Researcher: A loop proline, flanked by a phenylalanine and a tyrosine, marks this site on bacterial muconolactone Delta-isomerase. The binder is a nanobody.

Target sequence: MLFHVRMDVTIPPELDPDVRTRLVAEERERALDLQRSGVWPQLWRIVGKYSNISIFDVTTGDELHTLLSSLPLFPYMTIEVTALATHPSKLMP

Starting nanobody: QVQLVQSGGGLVQAGGSLRLSCAASVRLSSLKAIGWYRQAPGKQRELVADISVAGYILYADSGKGRFTISRDNAKNTVYLQMNRLKPEDTAVYYCHAIYQSGKVTHAWGQGTQVTVSS

Co-folded model of the target and the binder:
Amino acid sequence: MLFHVRMDVTIPPELDPDVRTRLVAEERERALDLQRSGVWPQLWRIVGKYSNISIFDVTTGDELHTLLSSLPLFPYMTIEVTALATHPSKLMP
Amino acid sequence: QVQLVQSGGGLVQAGGSLRLSCAASVRLSSLKAIGWYRQAPGKQRELVADISVAGYILYADSGKGRFTISRDNAKNTVYLQMNRLKPEDTAVYYCHAIYQSGKVTHAWGQGTQVTVSS
């Protein structure tokens, strides 16, 4: 089941630079692992913003919520989710 | 809308220990993270520690190895155990929570003074 996900990130300025660097590095590694596993087939930068548009491919909303909650940057994200279905005019399966 | 009520703090000699507590007005599972910041006079507020809903813990380097964050989900309470306190740990300590109410929203406790004498 596909989900369109928008994530807008605001890291608090109160985080020390070293803490922020570690947090971002751990986020990157988690995101790479999820992409390699196939549950995160699309990840795009929103131009000019510390934000992304993503497509997740998971079974349920509970599974999606668990994956998103596991991201190190999750507390600092505003997240919008839209569940997707097959469009009847889609040109191939 | 989320209320955070702190307890603990006070005066302690260097090398001593204190435990801070913070009770949330909501279940901890409804927060994205909960934890502690501190502010020393003339300095910016800085992270001490927090714990995400999934259990991911973040410590600032200044207290790493001496400070331990924990939570009791049944009591909607987070704790900061501070050991081997140093005079530079003297600050007002604030409980802090993150949740989403439209945007990412921050809630703060009332603050408690921790003073470490040499």

How do they meet?

Modeller: All structures and binding effects here are computed, not measured. Numbering runs sequentially along each chain, without an antibody scheme. The binder's K32, A33 and I98 surround that proline, target P75, while binder Y56 and L58 lie against a helix carrying target V19, L23 and E26. Each design is compared with its parent, the best design so far.

Researcher: Describe the predicted binding consequence of V53->N, in the binder's CDR2.

Modeller: A decline. V53 rests against target F74, whereas asparagine only grazes F74 and S69. A hydrogen bond from binder D50 to target Y76 also disappears. A polar amide is probably a poorer partner for the aromatic ring than valine.

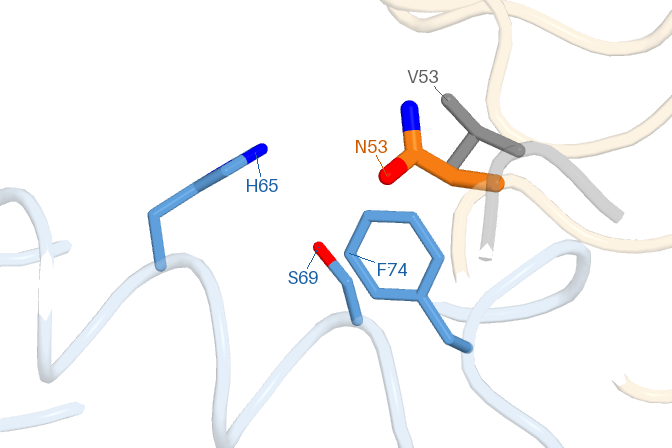
V53->N near target H65, S69 and F74, with the old side chain gray, the new one orange and target residues blue. Each close-up shows one of several predicted models, with close polar atoms joined by dashes; only those that persist from model to model count as bonds in the text.

Researcher: Predict the consequence of K32->F + Y59->E for target engagement.

Modeller: Probably far weaker engagement. In the parent, K32 in CDR1 hydrogen-bonds to the backbone of target F74 and M77, and the backbone of Y59 in CDR2 bonds to target R22. The variant cannot be placed reliably. Phenylalanine cannot donate lysine's hydrogen bonds, which may matter, but either substitution could be responsible.

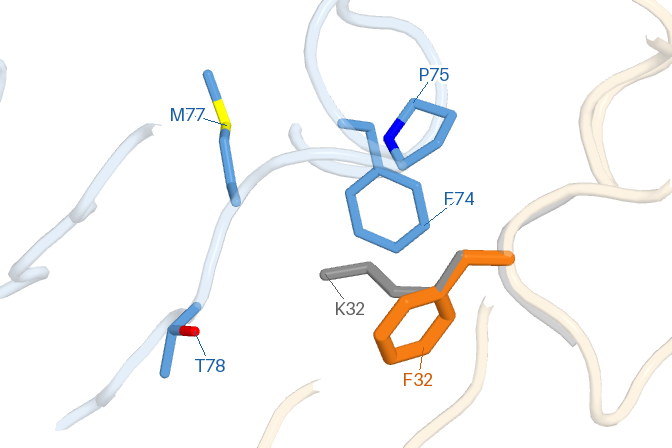
K32->F laid onto the parent's pose, beside target F74, P75, M77 and T78.

Researcher: Give a verdict on L58->F + I98->L: tighter, looser or the same?

Modeller: Much looser, by prediction. L58 in CDR2 sits against target V19 and L23, and I98 in CDR3 against target P75 and Y76. No dependable pose emerges for the variant. Both replacements are hydrophobic, so shape probably matters at one or both positions.

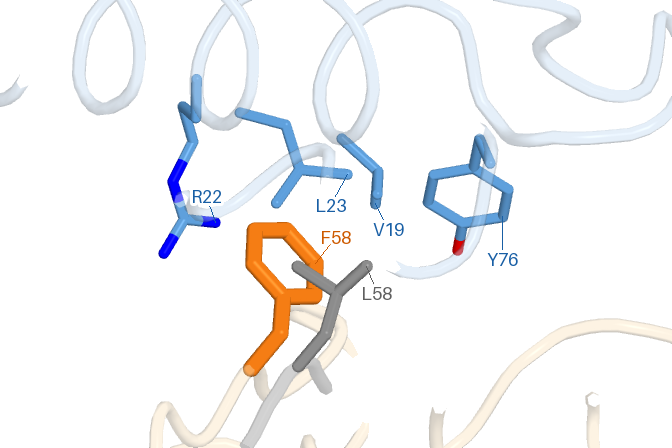
L58->F with target V19, R22, L23 and Y76.

Researcher: Does K32->R + S52->K tend to improve or spoil binding?

Modeller: It is predicted to spoil it badly, leaving the new contacts uncertain. Arginine keeps the charge of K32, but its broad guanidinium may fit the target backbone poorly. S52 in CDR2 only brushes target P75, and lysine would bring a charge beside that nonpolar ring. The two effects cannot be separated.

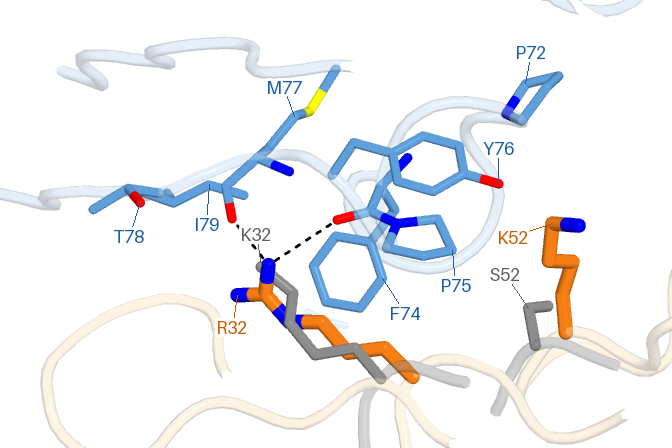
K32->R + S52->K with target P72 and the stretch from F74 to I79.

Researcher: Is Y56->V + L58->E likely to gain or lose affinity?

Modeller: Likely to lose it. Y56 in CDR2 hydrogen-bonds to target E26 and lies against E26 and P72, while valine just reaches target S70. E58 gains a salt bridge to target R22 and still contacts L23, but gives up V19 and sits near the negative E26. Repulsion and lost packing may outweigh the new bridge, even with binder L47 and A54 gaining contacts.

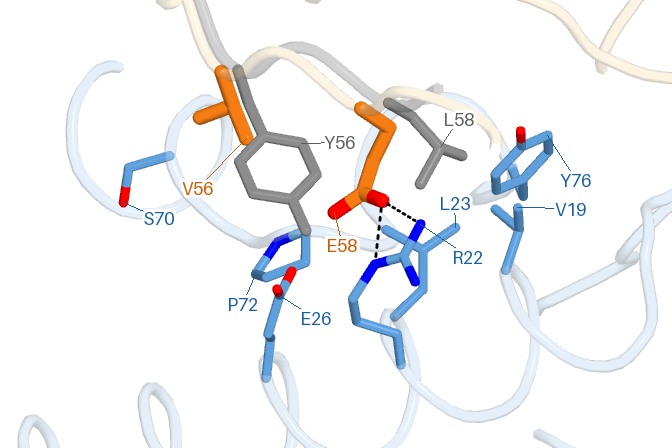
Y56->V + L58->E among target V19, R22, L23, E26, S70 and P72.

Researcher: Is A54->L + Y56->W likely to strengthen binding?

Modeller: No, it is expected to weaken it greatly. A54 in CDR2 lies at the edge of target S69 and S70. Both substitutions add bulk, and tryptophan removes the hydroxyl available to target E26. Crowding is plausible, though there is no trustworthy structure to show it.

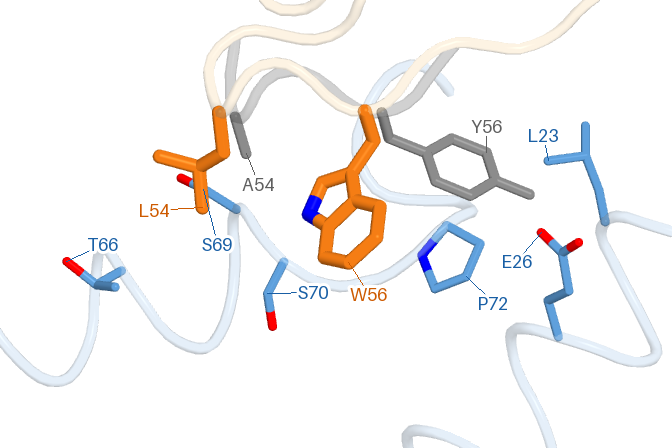
A54->L + Y56->W near target L23, E26, S69, S70 and P72.

Researcher: Sum up the binding consequence of I98->T + V104->P.

Modeller: A steep predicted decline, with no settled pose. In the parent, these CDR3 residues cover target P75, Y76 and T78. Threonine offers less hydrophobic surface and proline restricts the backbone, so either might undo that packing.

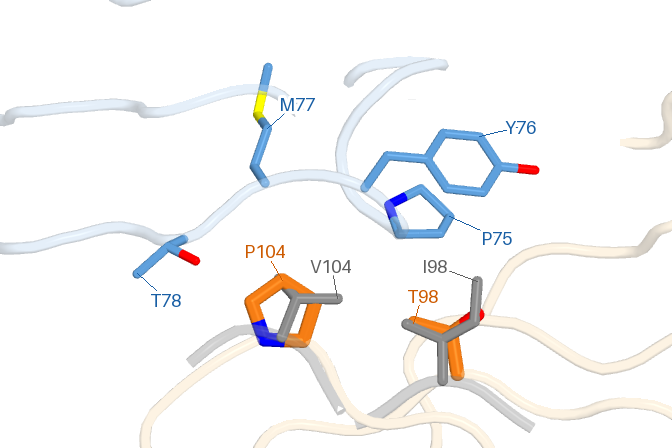
I98->T + V104->P with target P75, Y76, M77 and T78.

Researcher: What would Y56->W + Q100->L do to engagement?

Modeller: Engagement is predicted to be far weaker. Q100 in CDR3 lightly contacts target M77, T78 and I79, and leucine removes its polar amide. The variant's geometry is unresolved. Both designs containing W56 fare badly, which casts suspicion on tryptophan without isolating it.

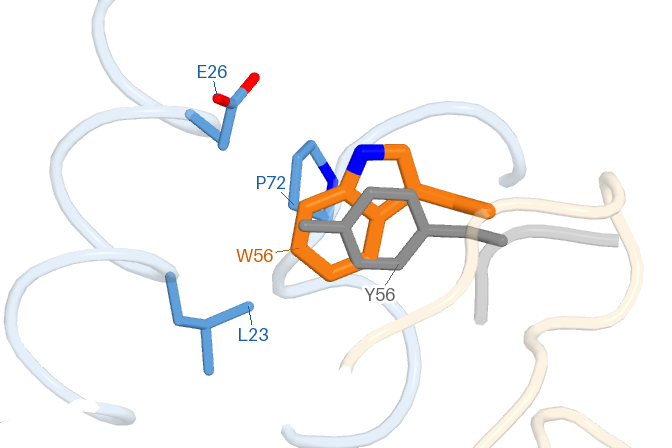
Y56->W beside target L23, E26 and P72.

Researcher: Tighter, looser or the same for S52->T?

Modeller: Looser, as modelled. Threonine makes fuller contact with target P75 than serine does, but binder D50 loses its hydrogen bond to target Y76. Branching so near the backbone might disturb the local fit, though the contacts do not settle the cause.

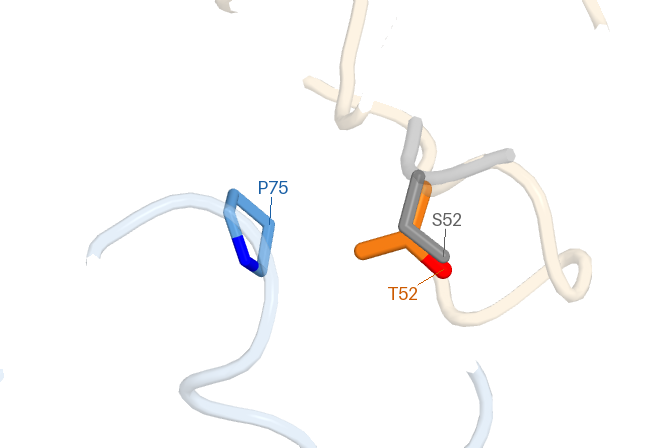
S52->T next to target P75.

Researcher: Would L58->W improve or spoil binding?

Modeller: It is expected to spoil it severely, and no reliable complex is predicted. This substitution stands alone, so position 58 is clearly implicated. The space against target V19 and L23 probably suits leucine better than a large ring, which also fits the earlier design containing F58.

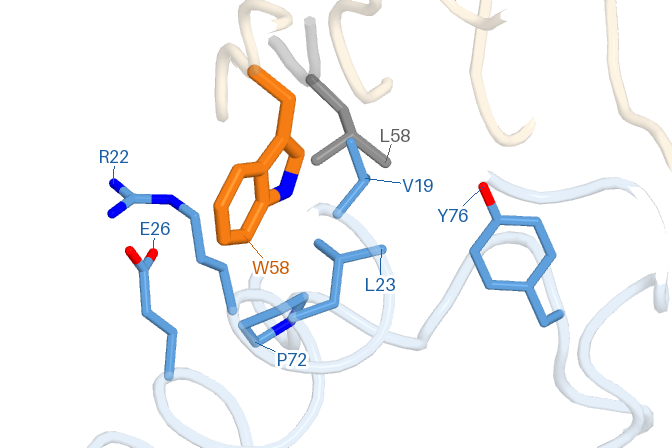
L58->W among target V19, R22, L23, E26, P72 and Y76.

Researcher: Assess whether Y56->F + I98->M gains or loses affinity.

Modeller: Likely neither; predicted affinity holds, and the parent stays. F56 loses the hydrogen bond to target E26 but lies against L23, E26 and P72. M98 covers target P75 and Y76 as isoleucine does. Binder D50 again loses its bond. Preserved packing may be enough here, although the substitutions could offset each other.

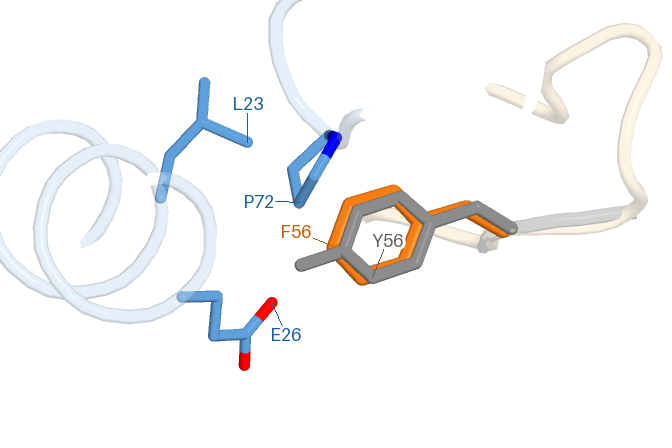
Y56->F with target L23, E26 and P72.

Researcher: Is Y56->I likely to strengthen binding?

Modeller: No, it is probably neutral, so the starting nanobody remains the parent. Isoleucine trades the contacts with target E26 and P72 for one with S70, and binder D50 lets go of target Y76. Neither the ring at 56 nor its hydrogen bond appears essential.

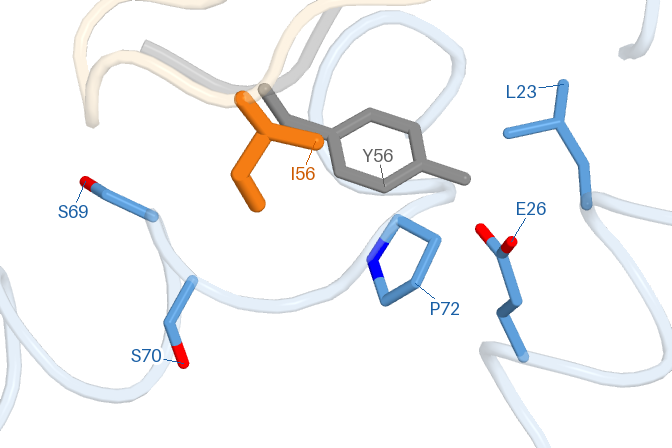
Y56->I near target L23, E26, S69, S70 and P72.

Researcher: What is the predicted consequence of S52->Y?

Modeller: Improvement. Tyrosine lies against target P72 and P75 and hydrogen-bonds to the P72 backbone. Proline rings make good partners for aromatic faces, and tyrosine probably supplies a reach that serine and threonine lack. Binder L47 moves from target L15 to V19, while binder A54 and V104 gain target S69 and Y76, respectively. Binder Y56 loses its packing against target E26. The D50 bond goes too, so its loss alone seems a poor explanation for earlier declines. This design becomes the parent.

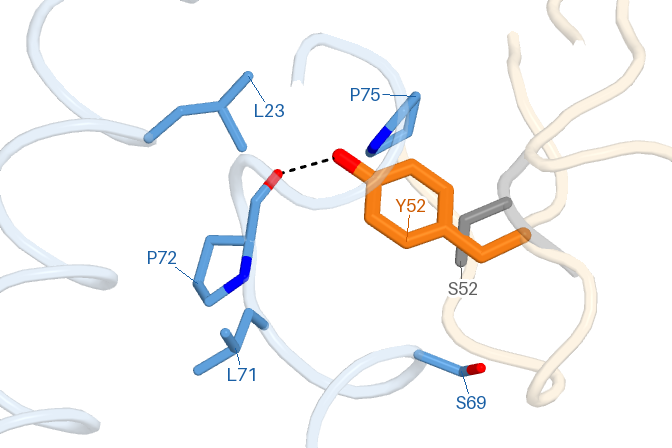
S52->Y with target L23, S69, L71, P72 and P75.

Researcher: With Y52 carried forward, predict how K32->V affects engagement.

Modeller: Probably much weaker engagement, with no credible placement on the target. Valine is short and has no side-chain donor for the backbone of target F74 and M77. This single substitution supports the idea that lysine anchors the interface, consistent with the designs containing F32 and R32.

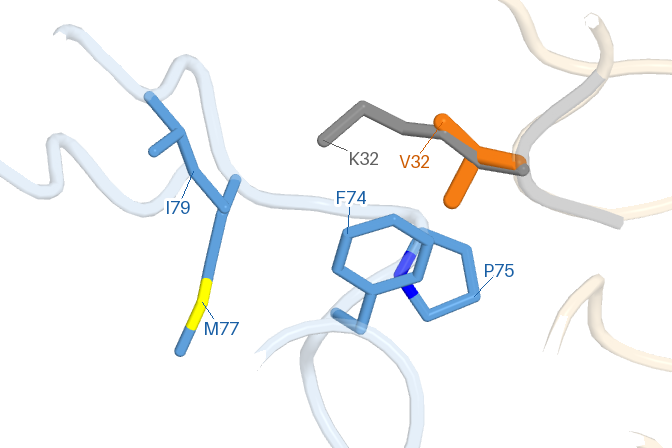
K32->V laid onto the parent's pose, beside target F74, P75, M77 and I79.

Researcher: What is the verdict on V53->M: tighter, looser or the same?

Modeller: Far looser in the prediction. Methionine still contacts target F74, but binder Q100 loses a hydrogen bond that it makes to the backbone of target I79 in this parent. The longer side chain may shift the nanobody, though the contacts hardly explain so large a drop.

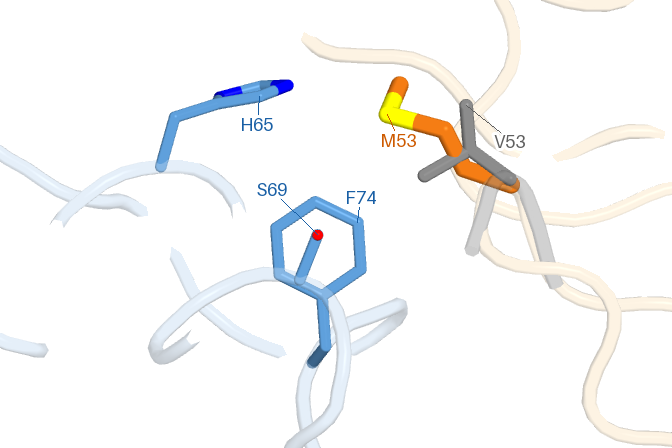
V53->M near target H65, S69 and F74.

Researcher: Does A33->S + V104->L tend to improve or spoil binding?

Modeller: It is predicted to improve it, and both substitutions are kept. S33 in CDR1 still meets target P75, and L104 contacts target Y76 and M77 as the parent's valine does. Binder L47 regains target L15, while binder D61 comes near the like-charged target D18. Leucine may fill its space better, but neither substitution can be credited alone.

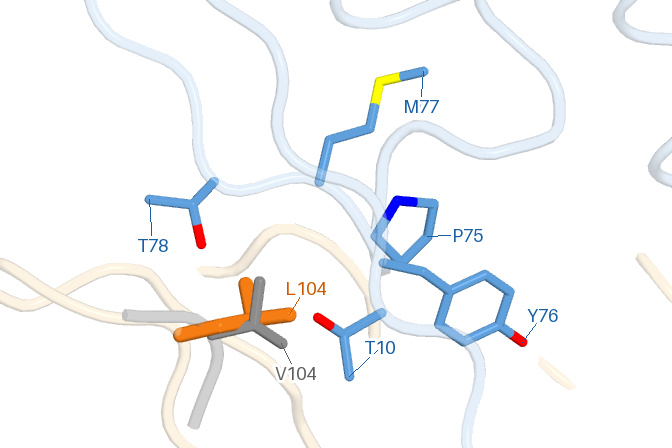
V104->L with target T10, P75, Y76, M77 and T78.

Researcher: Which design is best overall?

Modeller: The one carrying A33->S + S52->Y + V104->L. Its predicted binding is far better than that of the starting nanobody, with moderate confidence in the modelled interface.

Final sequence: QVQLVQSGGGLVQAGGSLRLSCAASVRLSSLKSIGWYRQAPGKQRELVADIYVAGYILYADSGKGRFTISRDNAKNTVYLQMNRLKPEDTAVYYCHAIYQSGKLTHAWGQGTQVTVSS

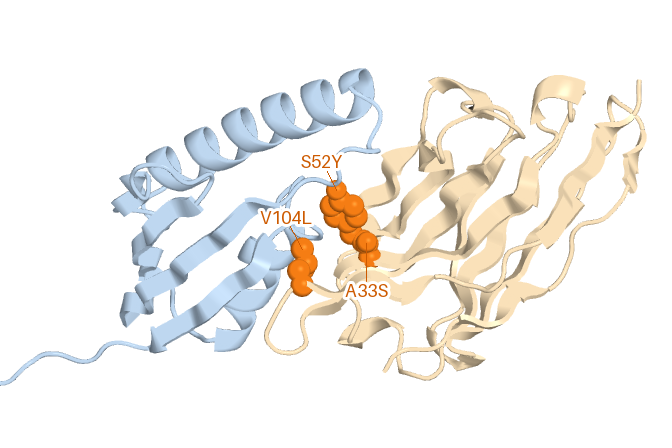
The whole final complex, with the target pale blue, the binder pale orange and side chains that differ from the start as orange spheres.

Researcher: What does this target want from a binder?

Modeller: The predictions favor packing around the target's P72, F74, P75 and Y76, combined with hydrogen bonds to the nearby backbone. On the binder, that means lysine at 32 to reach the backbone of target F74 and M77, and tyrosine at 52 to cover both prolines. They also favor modest aliphatic side chains: valine at 53 against target F74, and leucine at 58 against target V19 and L23. Binder positions 98 and 104 appear best kept hydrophobic, with L104 favored alongside S33. Position 56 is more forgiving, accepting tyrosine, isoleucine or, together with M98, phenylalanine.

The predictions argue against replacing binder K32, and against threonine at 52, asparagine or methionine at 53, and tryptophan at 58. Tryptophan at 56, glutamate or phenylalanine at 58, and proline at 104 are also suspect, though that evidence comes only from paired substitutions.